# Mutating a minibinder against FlgN

The target was the flagellar protein FlgN from Advenella.

Target sequence: MTAHIDSFPPSLSRQILEQLVLETEIAKQFLQILNDECATLMEFSSPEPLRELAQKKWQIGQQLEAAYKERMQLVQSRFPVSATQHGLADILERLDPQQQDDLAKQWNSYNELVAQAKSLNESNAIMIHSYLKYNQDALDSLNRAAGVQHTYDGKGMRKPVSTGKPLASA

Starting binder sequence: MSEKEKEEFEELFAEFLELGGDDSEEIIKAFEKFLNKIDEYKDGDESSKLIEIFYTFALSELISLRFLFIEKN

Backbone model:
Amino acid sequence: MTAHIDSFPPSLSRQILEQLVLETEIAKQFLQILNDECATLMEFSSPEPLRELAQKKWQIGQQLEAAYKERMQLVQSRFPVSATQHGLADILERLDPQQQDDLAKQWNSYNELVAQAKSLNESNAIMIHSYLKYNQDALDSLNRAAGVQHTYDGKGMRKPVSTGKPLASA
Amino acid sequence: MSEKEKEEFEELFAEFLELGGDDSEEIIKAFEKFLNKIDEYKDGDESSKLIEIFYTFALSELISLRFLFIEKN
């Protein structure tokens, strides 16, 4: 008797792996856009290149979200998640090692890419906030006659959010 | 920026951040509103050019916040 009898069917495990491979390829594209963003910010001359990168980032982000939703539907179609289950990470802990190896490796690879993208985005955000501060100061100088001043450094642009997840704020 | 412009930006920013993962039609509309604000100020006077740049930076950061910092399972 082994605890491994509760493994995924082989065909479902293969489908989930294929979705994770797709998610990983999309995440690589997102990371490349962040690299291009970094280069654009370091040599910023006009807003058009950054605007074009933002549109590409938007399109790739939507593809990533769609792929994530497909993966969640695959997992939930076979192993309905109870109120206490947390998706693929929880299921991987229960998998038979014979089925788990490729899936766990791909999951770790995906998460490492996302961590790299988050780190680069944080670096880019420092440059963006510096530009926003200088830009706001210039606007305030031009609009002094209006008698109203506003700063975005801690209010609208950068909330003190360690994850960027919650919908409950403002 | 004028008080009206600051209020418009804050409304767009909040709308973008408050939309959940299942609000795809609404988030698409919010993204397009941001692009239209950028285009509204394009090729204007010095103040308008600064506002265009401001919206462009804000949009780039908001997109990253939406897609990178949502926890995946």

Every structure here was modelled, and every verdict on binding was predicted from those models rather than measured.

## Step 1: p.Phe67Ile

The first mutation, p.Phe67Ile, replaced a ring in binder helix 3 that lay against target Phe30, Trp58, Gly61, Gln62 and Glu65. The variant was predicted to bind far worse than the starting design, which remained the working design. No reliable complex emerged; the smaller, branched isoleucine probably could not cover the same surface.

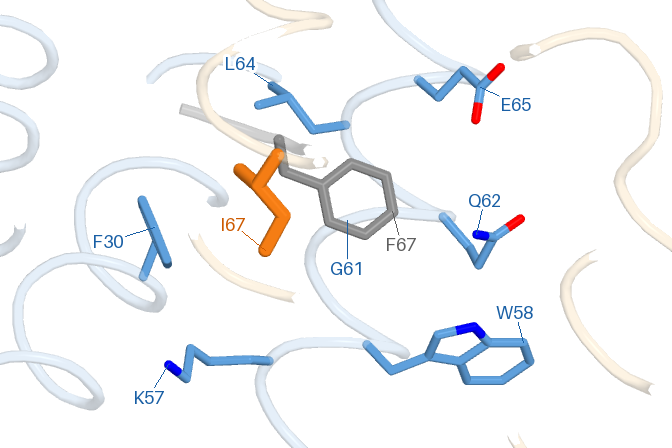
p.Phe67Ile near target Phe30 and Trp58, with the old side chain gray, the new one orange and target residues blue. Here and below, any dashes link polar atoms that lie close in one sampled model; only those that persist from model to model count as bonds in the text.

## Step 2: p.Phe67Lys

With p.Phe67Lys, a flexible, positive side chain replaced the same ring beside target Phe30 and Trp58. The predicted effect was strongly negative. The binder could not be placed with confidence, plausibly because lysine gave up aromatic packing and brought a charge into a largely nonpolar site.

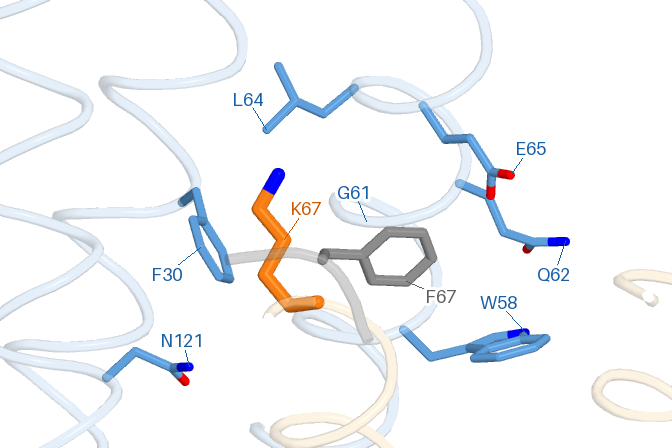
p.Phe67Lys with target Phe30, Trp58 and Glu65.

## Step 3: p.Ala58Asp

The mutation p.Ala58Asp altered a helix 3 alanine that had no consistent target contact. This binder was predicted to bind much worse, and its placement was uncertain. Lost contacts could not explain that, though aspartate forms helices poorly and may have disturbed the binder's fold.

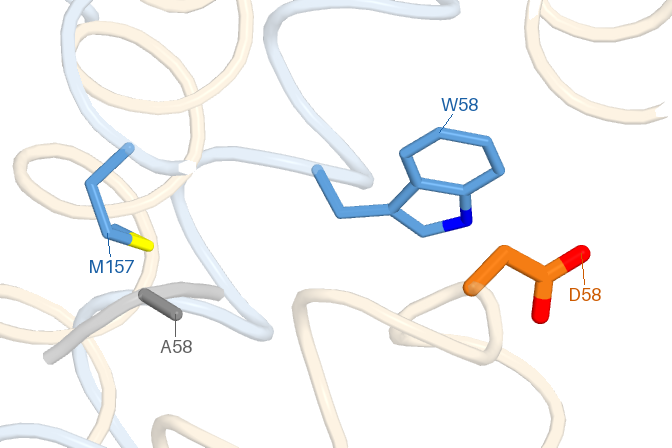
p.Ala58Asp overlaid on the working design's pose, with target Trp58 and Met157.

## Step 4: p.Lys72Ile

In the binder's C-terminal loop, p.Lys72Ile replaced a lysine that only grazed target Tyr68. The predicted effect was neutral, so the lysine stayed. Isoleucine nestled against target Leu64, Tyr68, Tyr110 and Val114, but the binder shifted, and its Asp39 lost a salt bridge to target Arg51. Gains and losses may have cancelled.

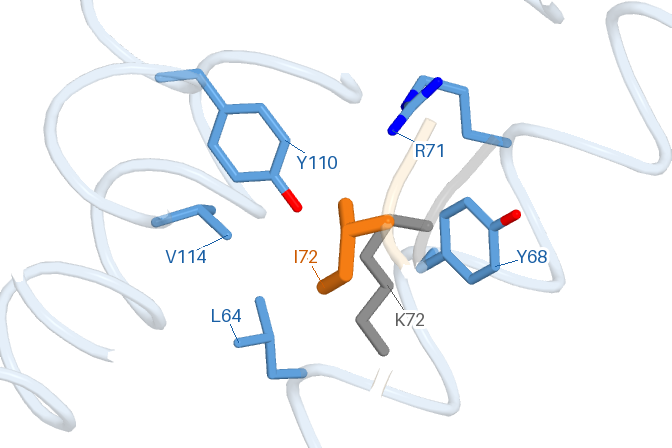
p.Lys72Ile among target Leu64, Tyr68, Tyr110 and Val114.

## Step 5: p.Met1Lys

At the binder's N-terminus, p.Met1Lys changed a methionine that brushed target Gln136, Leu139 and Asn143. The variant was predicted to bind far worse. It gave no dependable bound arrangement, a result that such light contacts did not explain.

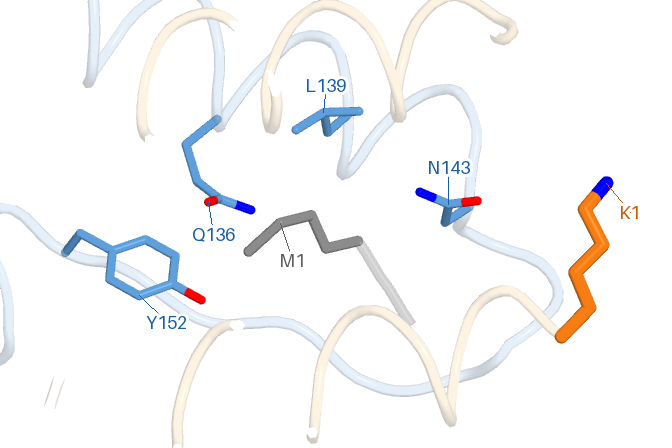
p.Met1Lys overlaid on the working design's pose, with target Gln136, Leu139 and Asn143.

## Step 6: p.Phe67Leu

The mutation p.Phe67Leu put leucine in place of the ring contacting target Phe30, Trp58 and their neighbours. The predicted effect was large and negative, with no trustworthy complex. Since isoleucine, lysine and leucine all fared badly, this site probably needed phenylalanine's size and flat shape as well as its hydrophobicity.

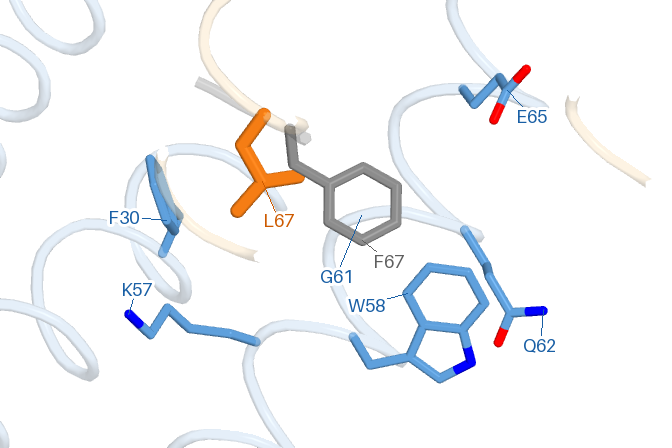
p.Phe67Leu beside target Phe30, Trp58 and Gly61.

## Step 7: p.Ser60Glu

In helix 3, p.Ser60Glu replaced a serine that hydrogen-bonded to target Glu37 and Lys57 and touched Leu50. The variant was predicted to bind worse. Glutamate formed a salt bridge with target Lys57 but sat near the negative Glu37, and the binder shifted. Repulsion and added bulk likely outweighed the new pairing.

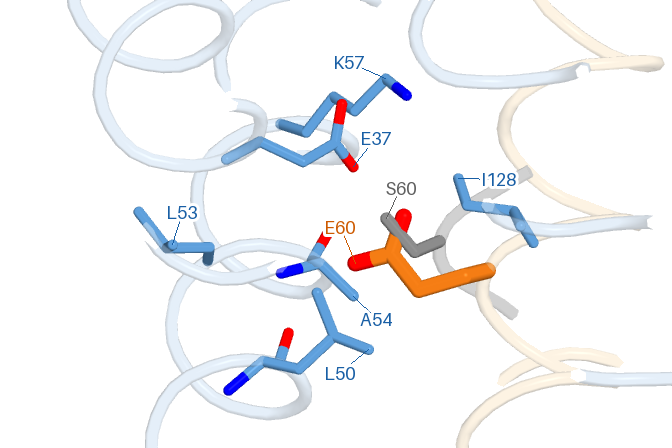
p.Ser60Glu with target Glu37, Leu50 and Lys57.

## Step 8: p.Arg66Glu

The charge reversal p.Arg66Glu affected a helix 3 arginine that formed a salt bridge with target Glu65. Its predicted effect was negative. Glutamate found no lasting partner and the binder moved, suggesting that a positive charge suited this acidic spot on the target.

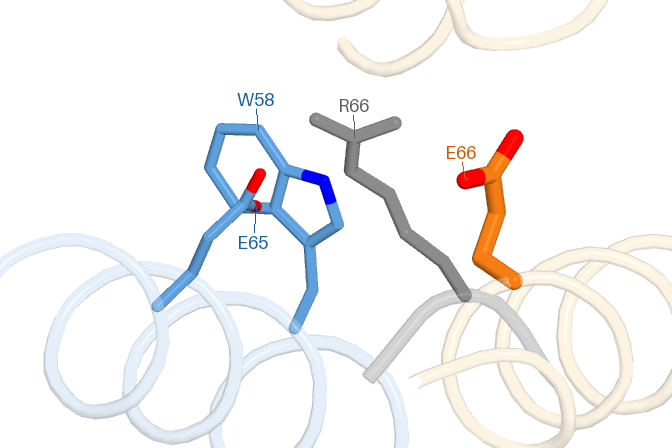
p.Arg66Glu with target Trp58 and Glu65.

## Step 9: p.Phe54Met

Earlier in helix 3, p.Phe54Met replaced a ring resting on target Leu132. The variant was predicted to bind better and became the working design. Methionine kept that contact and also reached target Asn135, perhaps because its flexible chain followed the target helix more closely than a rigid ring could.

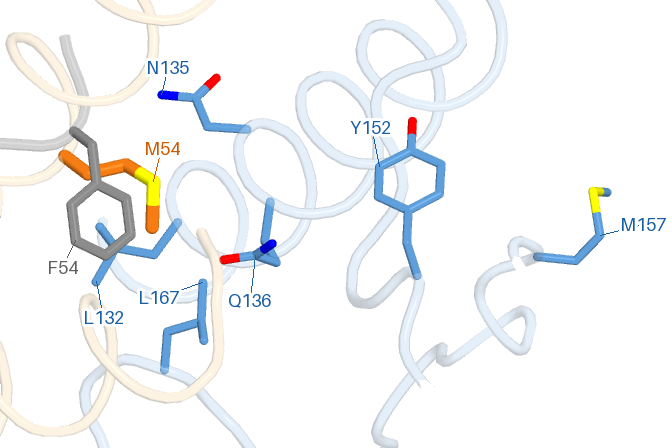
p.Phe54Met beside target Leu132 and Asn135.

## Step 10: p.Asn73Gln

The mutation p.Asn73Gln lengthened the binder's C-terminal residue, whose backbone hydrogen-bonded to target Arg71. Against the new working design, the predicted effect was strongly negative. No convincing complex was obtained, and the old contact offered little explanation, since glutamine has the same backbone.

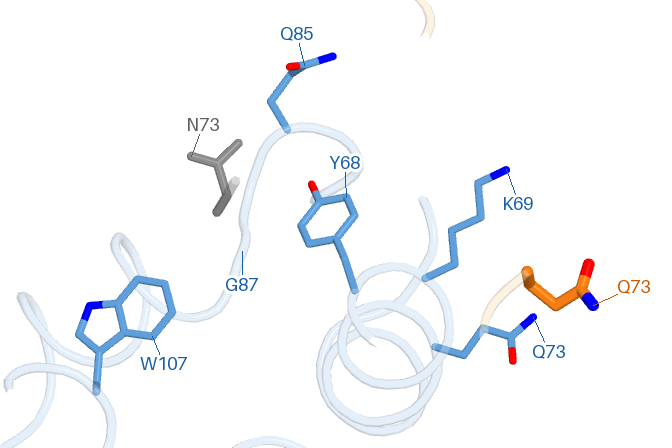
p.Asn73Gln overlaid on the working design's pose, with target Tyr68, Gly87 and Trp107.

## Step 11: p.Ile51Leu

With p.Ile51Leu, a helix 3 isoleucine touching target Leu139 became its isomer. The variant was predicted to bind far worse. Leucine still touched Leu139, while elsewhere binder Ile27 lost contact with target Trp58. Altered branching may have disturbed packing between the binder's helices, but the local contacts did not explain the drop.

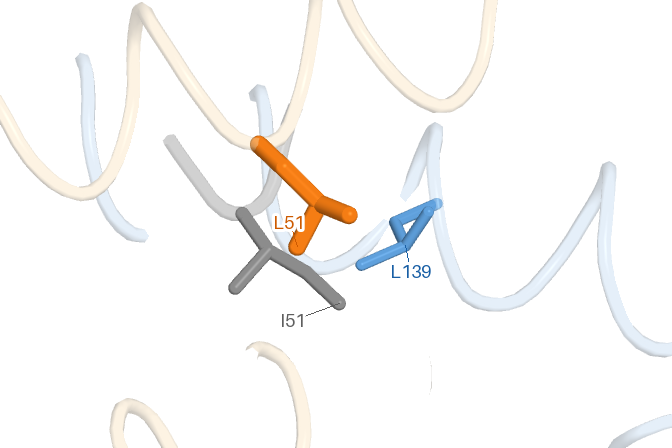
p.Ile51Leu next to target Leu139.

## Step 12: p.Lys6Leu, p.Phe57Leu, p.Lys72Val and p.Asn73Gln

This step combined p.Lys6Leu in helix 1, p.Phe57Leu in helix 3, and p.Lys72Val and p.Asn73Gln in the terminal loop. Neither lysine had a persistent target contact in the working design. Binder Phe57 lay against target Leu41, Phe44, Leu50, Ile128, Tyr131 and Leu132, and binder Asn73 made its backbone bond to target Arg71.

The combination was predicted to bind better, and all four mutations were carried forward. Binder Leu6 reached target Ser162, and binder Val72 met target Tyr68. Binder Leu57 kept the ring's partners except Leu41, while binder Gln73 only skimmed the target. Elsewhere, binder Phe13 gained contact with target Leu167, and binder Lys42 paired with target Glu48.

Added nonpolar packing may have helped, but no single mutation could be credited. The contrast with p.Asn73Gln alone suggested that its effect depended on the surrounding sequence.

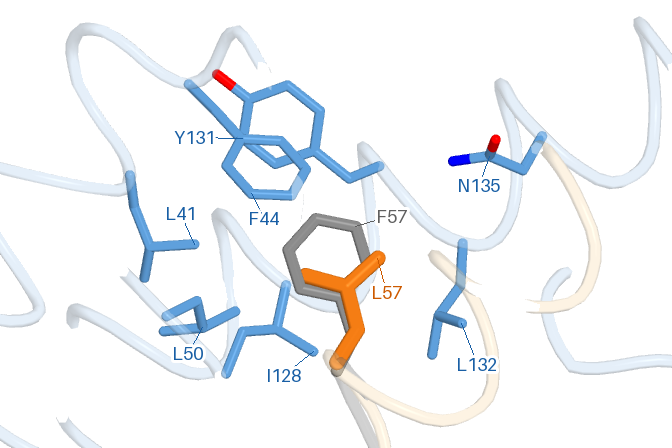
p.Phe57Leu among target Leu41, Phe44, Leu50, Ile128, Tyr131 and Leu132.

## Step 13: p.Leu59Phe

The mutation p.Leu59Phe enlarged a helix 3 residue with no regular target contact. The predicted effect was sharply negative. Phenylalanine reached target Ala54, but the binder shifted, and its Phe13 and Ile27 parted from target Leu167 and Trp58, respectively. The ring was probably too bulky for the existing arrangement.

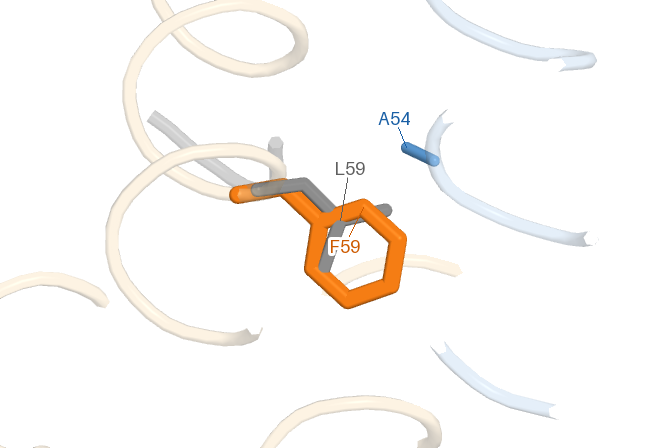
p.Leu59Phe beside target Ala54.

## Step 14: p.Glu71Lys

In the terminal loop, p.Glu71Lys replaced a glutamate that touched target Val114 and formed a salt bridge with Lys118. The variant was predicted to bind about equally well and was not kept. Lysine instead paired with target Glu65 and lay along Leu64 and Tyr68, apparently trading one set of interactions for a comparable one.

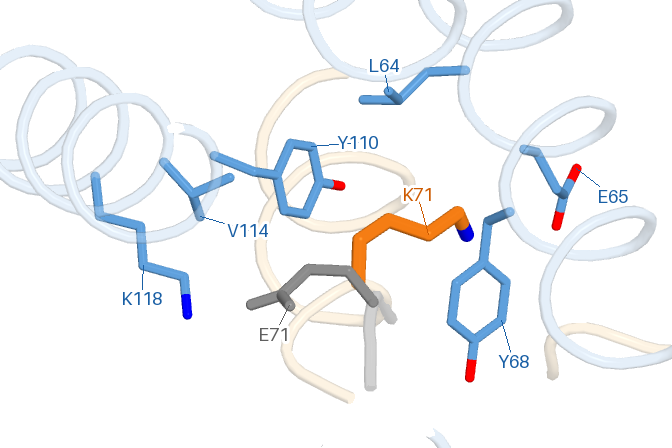
p.Glu71Lys with target Glu65, Tyr68, Val114 and Lys118.

## Step 15: p.Glu46Pro

Near the start of helix 3, p.Glu46Pro replaced a glutamate resting against target Leu142. The variant was predicted to bind worse. Proline hardly reached Leu142, and binder Lys42 lost its salt bridge to target Glu48. Proline's constrained backbone may have repositioned the adjoining loop.

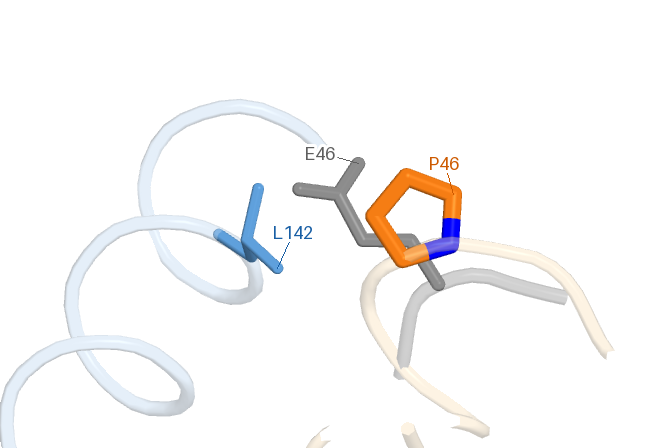
p.Glu46Pro next to target Leu142.

## What the predictions favored

The best design came from step 12 and was predicted to bind far better than the start, with a confidently modelled interface. It carried p.Lys6Leu, p.Phe54Met, p.Phe57Leu, p.Lys72Val and p.Asn73Gln.

Final binder sequence: MSEKELEEFEELFAEFLELGGDDSEEIIKAFEKFLNKIDEYKDGDESSKLIEIMYTLALSELISLRFLFIEVQ

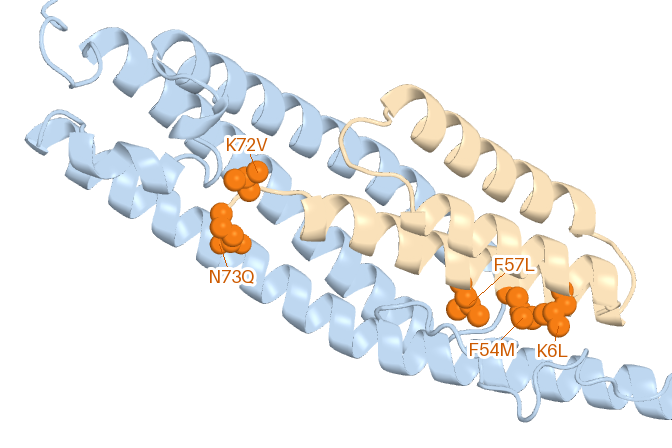
The whole final complex, with the target pale blue, the binder pale orange and side chains that differ from the start as orange spheres.

Binder helix 3 carried most of the interface, supported by helix 2, whose Ile27, Ile28 and Phe31 covered target Trp58. The predictions favored an aromatic ring at binder position 67, facing target Phe30 and Trp58. They also preferred a small hydrogen-bonding serine at position 60, beside target Glu37 and Lys57, and a positive residue at 66, opposite target Glu65.

Along target Leu132, Asn135 and Leu139, nonpolar shape appeared to matter: methionine was favored at binder position 54 and isoleucine at 51. Leucines at 6 and 57, valine at 72 and glutamine at 73 were supported only as a group, while position 71 accepted either charge.

The predictions argued against removing the binder's ring at 67, placing acidic residues at 58, 60 or 66, or introducing lysine at 1, proline at 46, leucine at 51 or phenylalanine at 59.